Target, a KTSC domain-containing protein from Paenibacillus: MLVPVESKQIAFCSYNEDEASLYLYYHTGDVAIFSSIGKTDYQTVIDSPNRYDTLMSLMKKCQSEEQLHSMFPGYEQK

Starting nanobody (VHH): QVQLVESGGGLVQAGGSLRLSCAASRRLSDHYAMAWFRQAPGKEREFVAKIIWFDGYATYGDSVKGRFTISRDKGKNTVYLQMDSLKPEDTAVYYCAATNPTFVSSRPETFDYWGQGTQVTVSS

The predicted pose of the binder on its target:
Amino acid sequence: MLVPVESKQIAFCSYNEDEASLYLYYHTGDVAIFSSIGKTDYQTVIDSPNRYDTLMSLMKKCQSEEQLHSMFPGYEQK
Amino acid sequence: QVQLVESGGGLVQAGGSLRLSCAASRRLSDHYAMAWFRQAPGKEREFVAKIIWFDGYATYGDSVKGRFTISRDKGKNTVYLQMDSLKPEDTAVYYCAATNPTFVSSRPETFDYWGQGTQVTVSS
């Protein structure tokens, strides 16, 4: 199921529970796929009042700075 | 290792339709993305459409948006390209491609597996 993220970079996300994989669908049409994402972490993102901020917090916890720069063009640490 | 076989190419008059098929040699996991690219003589390979195996999310190149539809049938390990309102500019060899990556784009170098191609010729 595609869930809106409502951000400049990411249009939708979806989650494959069987694979524990999070799919991010960019407005550019690009797609990033992240493995080892727990269902509870995913649920926290989609239930959040600001899904993009919560998603980025999850990604910062789970991914290295190099991976974040590679997968999120224009990403800057704040 | 995945082998891809395209079919359905041919000669068609402008304004007509064709449906391409691409069969994969084995069952694809949900991580896969499948795509169609095309190449006309003397030109670089152009992105046509891609589809995410997991949920069927599809994207299209600007030149074909609204005229072409990509779809997949997981049970048959097959991706399709329905081509409507064909123009002479659509004449090309159409390639099926597949990849199992952490990042999917419209660039051909992000795809690992390629079919041999099927010719589509649109006459005026």

The site lay mostly on the target's strands, taking in S14 to N16, Y23, Y25 and G29 to I33, with L2 and E19 alongside. The binder's CDR2 rested against the two tyrosines, CDR3 made backbone hydrogen bonds with target V31 and I33, and CDR1 made polar contacts around target N16 and E19. Numbering is sequential along each chain and follows no antibody scheme. All structures and binding effects were computed rather than measured.

## Variant 1: position 30

The edit was D to L at position 30, in CDR1. The aspartate had hydrogen-bonded to target N16 and sat near the like charge of E19. The calculation disfavored the change. Leucine kept a backbone hydrogen bond to target Y23 and leaned on E19, but the bond to N16 was lost, as was binder T59's contact with target G29. A hydrophobic side chain probably suited this polar patch poorly.

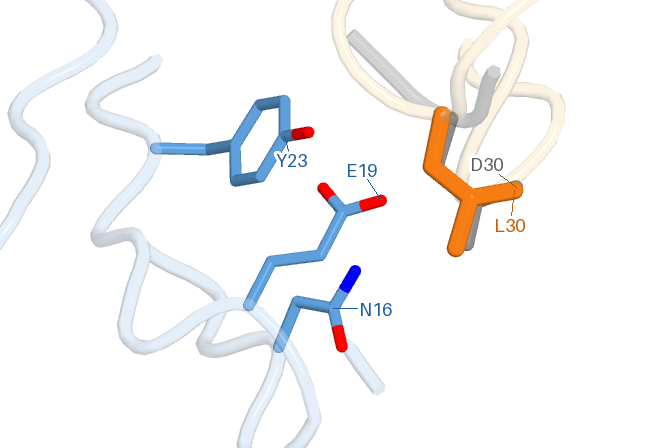
D to L at position 30 near target N16, E19 and Y23, with the old side chain gray, the new one orange and target residues blue. Each close-up shows one of several predicted models, with close polar atoms joined by dashes; the description keeps to bonds found in a majority of the models.

## Variant 2: position 54

In CDR2, F to S at position 54 replaced a ring that lay against target Y15, N16 and Y23. By the model, this variant was far less likely to bind. It could not be placed reliably on the target, so its contacts were unknown. Small, polar serine presumably could not cover the surface the ring had buried.

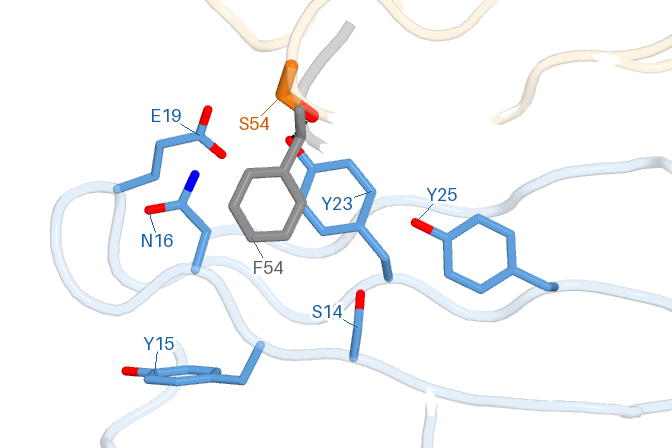
F to S at position 54, with target S14, Y15, N16, E19, Y23 and Y25.

## Variant 3: position 105

The edit S to I at position 105 enlarged a CDR3 residue that only grazed target D30. The modelled interface deteriorated. Isoleucine pressed against that aspartate, while binder H31 stopped packing against target E19. Covering a carboxylate with hydrocarbon may have cost it water without offering a polar partner in return.

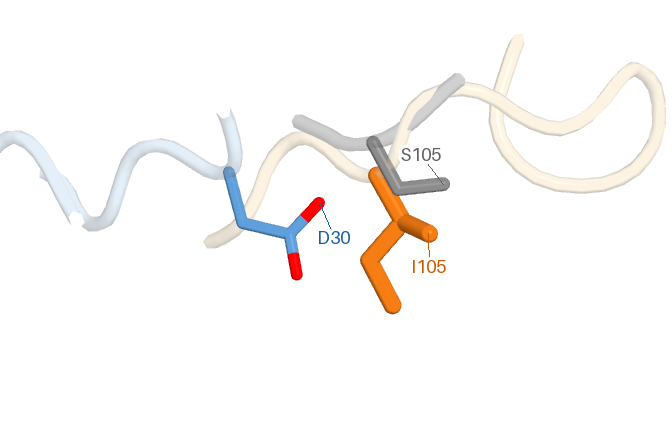
S to I at position 105, beside target D30.

## Variant 4: position 57

This variant carried Y to W at position 57, where the tyrosine rested on target L2 and Y25. The calculation had no real preference, and the starting design remained the incumbent. Tryptophan touched the same residues, suggesting that the smaller ring already covered the useful surface.

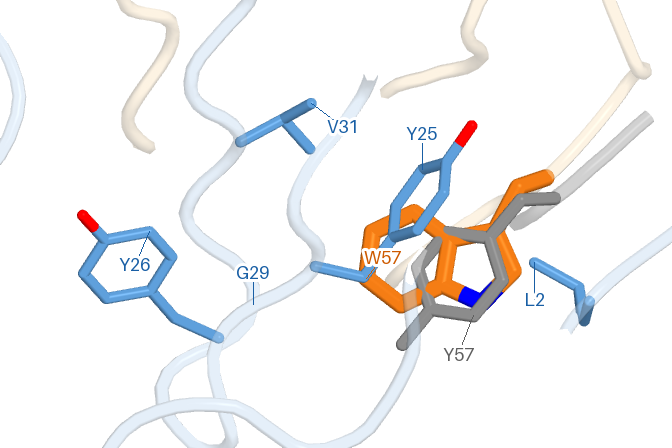
Y to W at position 57, with target L2, Y25, Y26, G29 and V31.

## Variant 5: position 105

The serine that brushed target D30 was changed again, this time S to K at position 105. The edit was expected neither to help nor to hurt, and it was not kept. Lysine lay against target D30 and formed a salt bridge with it, while the binder's own D30 gained contact with target E19. The cost of desolvating and ordering a flexible lysine may have cancelled the attraction.

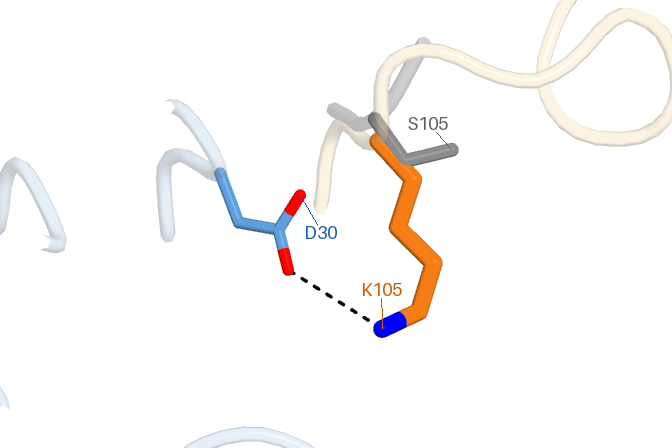
S to K at position 105, beside target D30.

## Variant 6: positions 30, 57 and 105

Three edits came together: D to I at position 30, Y to F at position 57 and S to H at position 105. The aspartate had bonded to target N16 and Y23, the tyrosine had covered L2 and Y25, and the serine had skimmed target D30. The calculation strongly disfavored the set. No dependable bound structure emerged, and no single edit could be blamed, although a hydrophobic residue at position 30 had already fared poorly alone.

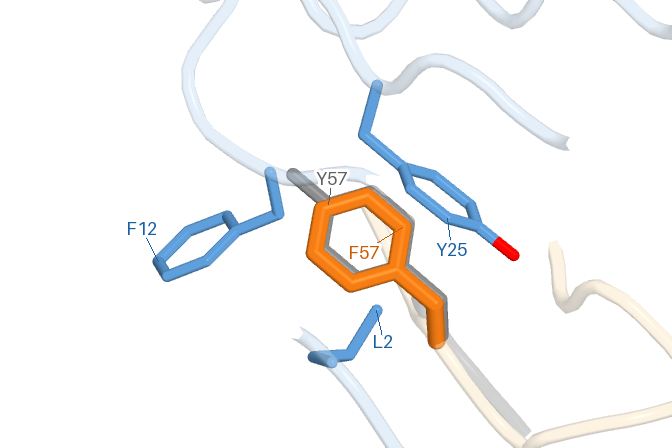
Y to F at position 57, with target L2, F12 and Y25.

## Variant 7: positions 55, 57 and 102

This variant combined D to A at position 55, Y to H at position 57 and T to I at position 102. Binder D55 had hydrogen-bonded to target S14 and Y25, Y57 had lain on L2 and Y25, and T102 had paired its backbone with that of I33. The result was less likely to bind, by the model. Its placement was too uncertain to read contacts from. Alanine cannot make the aspartate's side-chain hydrogen bonds, which was one possible cause, but the edits were not separated.

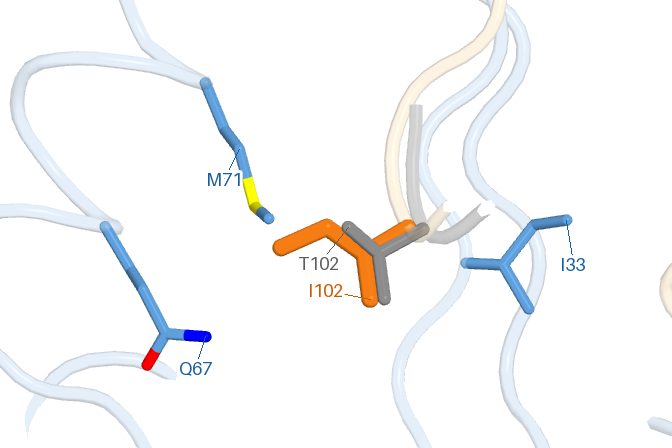
T to I at position 102, with target I33, Q67 and M71.

## Variant 8: position 55

The edit D to E at position 55 lengthened the acid that bonded to target S14 and Y25. The modelled interface improved, and this variant became the incumbent. Glutamate kept the bond to S14, exchanged the one to Y25 for one to the backbone of target M1, and nestled against M1, L2 and S14. Its extra reach apparently outweighed the loss of contacts between binder T59 and target G29 and between binder F103 and target V31.

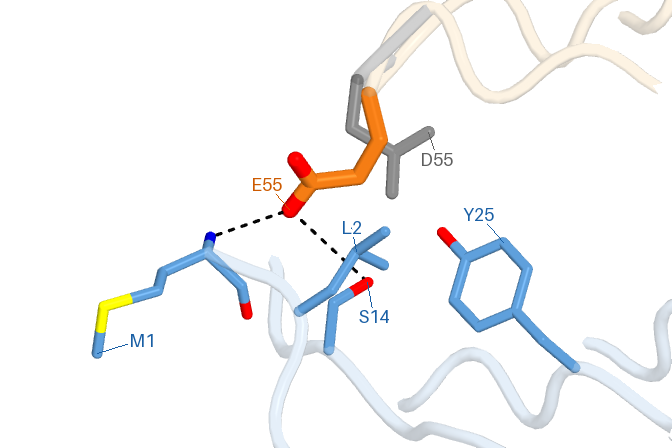
D to E at position 55, with target M1, L2, S14 and Y25.

## Variant 9: position 54

On the new incumbent, F to L at position 54 replaced the ring contacting target Y15, N16 and Y23. This was expected to hurt badly. The model found no trustworthy arrangement for the complex. Since leucine, like serine, was a poor substitute, the site probably needed the size and flat face of the ring as well as its hydrophobicity.

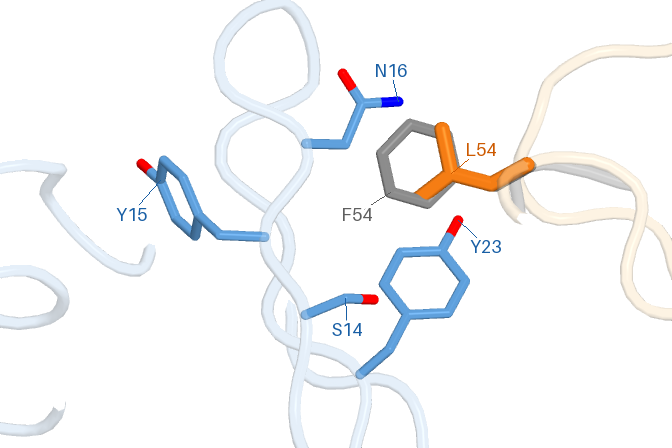
F to L at position 54, with target S14, Y15, N16 and Y23.

## Variant 10: positions 55, 103 and 105

The edits were E to N at position 55, F to I at position 103 and S to T at position 105. On the target, the glutamate had engaged M1, L2 and S14, the phenylalanine had covered Y26, D30 and A32, and the serine had just reached D30. The calculation favored the combination, and all three edits were carried forward.

N55 hydrogen-bonded to target Y25, I103 met the helix residue M71, and T105 settled against target D30. Binder Y57 also gained contact with target V31, while H31 lost its packing against E19. Threonine may have suited the aspartate better than isoleucine had because it retains a hydroxyl, but the gain could be credited only to the set.

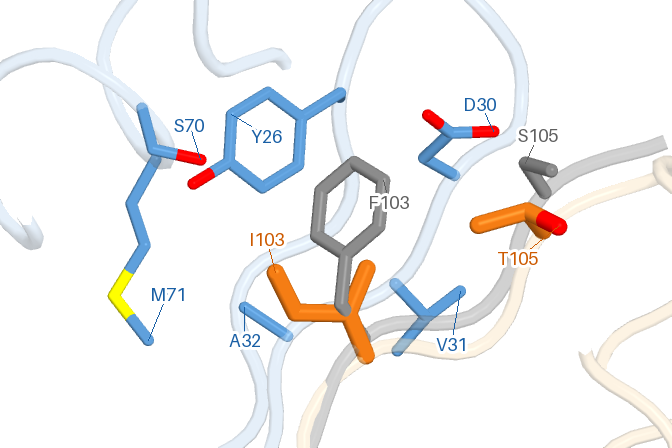
F to I at position 103 and S to T at position 105, with target Y26, D30, V31, A32, S70 and M71.

## Variant 11: position 101

In CDR3, P to R at position 101 replaced a proline in glancing contact with target I33. By the model, the variant was more likely to bind, and it took over as the incumbent. Arginine made no more contact than proline had, so its own interactions did not explain the result. Elsewhere, binder Y32 came to rest on target Y23 and I33, while binder D30 lost its bonds to N16 and Y23 and its closeness to the like-charged E19. Removing the rigid proline may have let the loops settle differently.

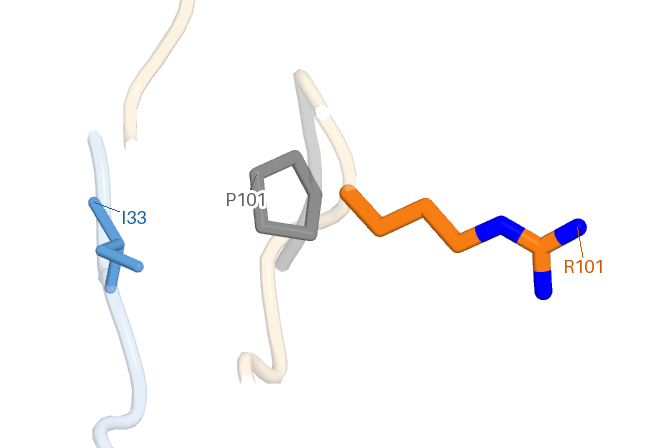
P to R at position 101, beside target I33.

## Variant 12: position 102

Next came T to K at position 102, whose backbone was hydrogen-bonded to that of target I33. The modelled interface was about as good as before, and the incumbent stayed. Lysine preserved the backbone bond, lay along I33 and bonded to target S35, while binder Y32 lost contact with target Y23. The backbone pairing, common to both residues, seemed to matter more than the added contacts.

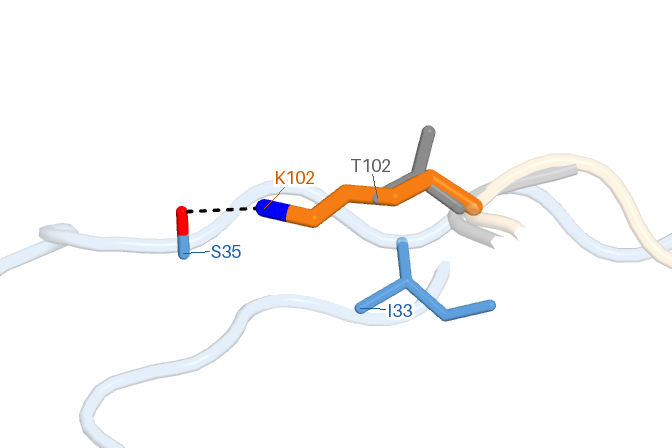
T to K at position 102, with target I33 and S35.

## Variant 13: position 110

The edit T to D at position 110 altered a CDR3 residue with no persistent target contact. Predicted binding was essentially unchanged, and threonine was retained. Aspartate did not engage the target either, which probably explained why the added charge mattered so little.

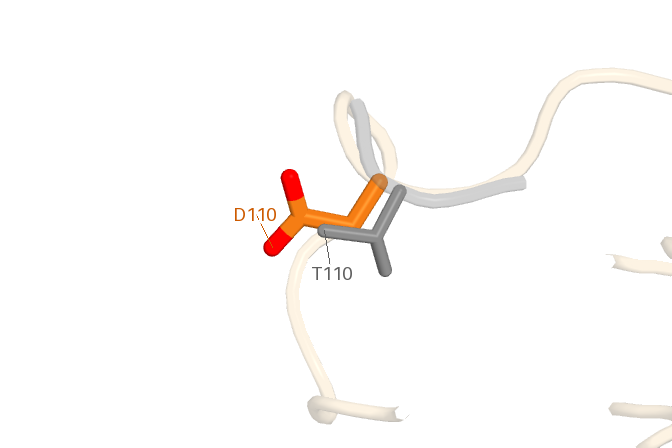
T to D at position 110, with no target residue near enough to be drawn.

## Variant 14: position 103

With I to F at position 103, the residue touching target M71 reverted to its starting identity. The calculation rated the two about equally, so isoleucine stayed. The ring spread over target Y26, D30, V31 and A32, suggesting that either hydrophobic residue could find a useful surface. Binder Y32 left target Y23 and I33, and binder D30 bonded to N16 and, through a backbone hydrogen bond, to E19. The two acids were close again at no net cost, which cast doubt on charge relief as the explanation for variant 11.

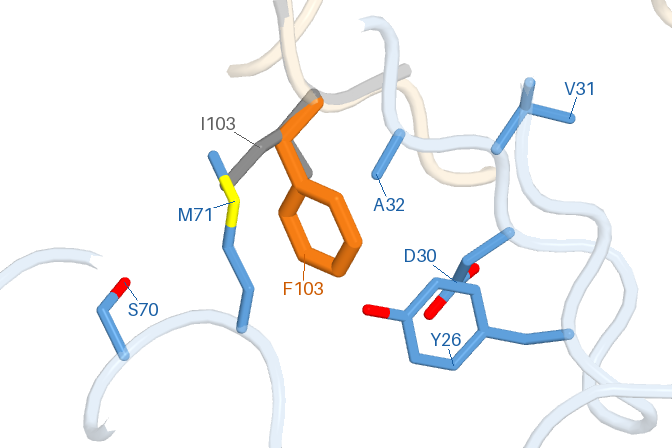
I to F at position 103, with target Y26, D30, V31, A32, S70 and M71.

## Variant 15: positions 29, 32 and 54

This variant joined S to T at position 29, Y to I at position 32 and F to L at position 54. The serine had hardly reached target E19, the tyrosine had rested on Y23 and I33, and the phenylalanine on Y15, N16 and Y23. The modelled interface deteriorated sharply. T29 made no lasting contact, I32 kept only target I33, and L54 lost Y15, although binder Y57 gained target V31. Leucine at position 54 was the likeliest cause, having been strongly disfavored alone, but the other edits may have contributed.

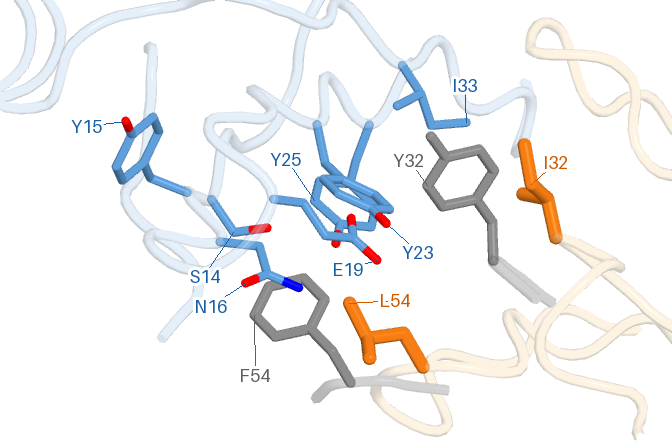
F to L at position 54 and Y to I at position 32, with target residues including Y15, N16, Y23 and I33.

## Variant 16: position 34

The edit M to V at position 34 changed a CDR1 residue that had no stable contact with the target. The variant was about as likely to bind, by the model, and was not adopted. Valine also stayed off the target. As in variant 14, binder D30 engaged target N16 and E19 while Y32 released Y23 and I33, suggesting that CDR1 had two arrangements of similar merit.

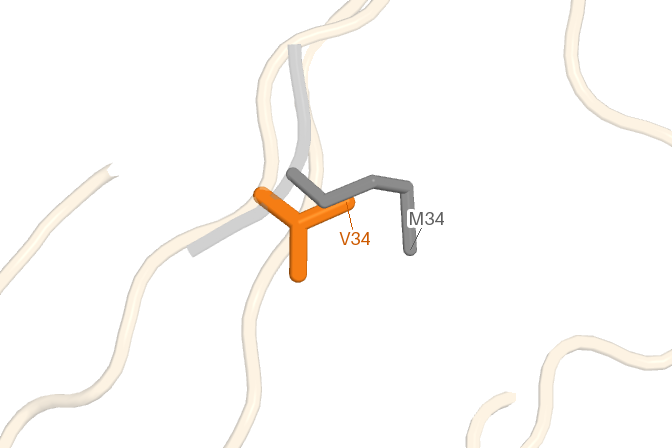
M to V at position 34, with no target residue close enough to show.

## The resulting design

The best design overall was variant 11: QVQLVESGGGLVQAGGSLRLSCAASRRLSDHYAMAWFRQAPGKEREFVAKIIWFNGYATYGDSVKGRFTISRDKGKNTVYLQMDSLKPEDTAVYYCAATNRTIVTSRPETFDYWGQGTQVTVSS

It carried D to N at position 55, P to R at position 101, F to I at position 103 and S to T at position 105. The calculation strongly favored it over the start, and its interface was predicted with confidence.

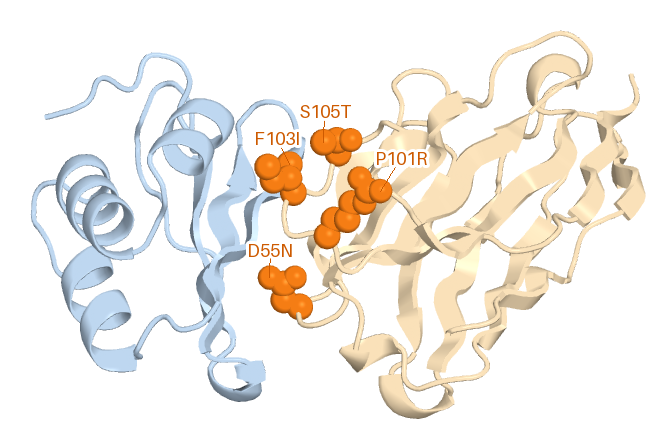
The whole final complex, with the target pale blue, the binder pale orange and side chains that differ from the start as orange spheres.

## What the target wanted from a binder

Most clearly, the predictions favored phenylalanine at binder position 54, against target Y15, N16 and Y23. Around it, binder I52 covered target Y23 and V31, and K50 bonded to the backbone of G29, though neither was varied. Position 57 took a large aromatic, Y or W, over target L2 and Y25. Position 55 suited a hydrogen-bonding side chain near target S14 or Y25, and a negative charge was not required.

In CDR3, the favored designs paired the backbones of positions 102 and 104 with target I33 and V31, with a hydrophobic I or F at 103 between them. Arginine was preferred to proline at 101, for reasons that remained unclear, and the best design had a small polar threonine at 105, beside target D30. In CDR1, either binder D30 or Y32 could supply the contact.

The predictions argued against serine or leucine at position 54, and against purely hydrophobic side chains at positions 30 and 105, next to the target's acids. They gave no reward for lysine's extra contacts at 102 or 105, or for the edits away from the interface at 34 and 110.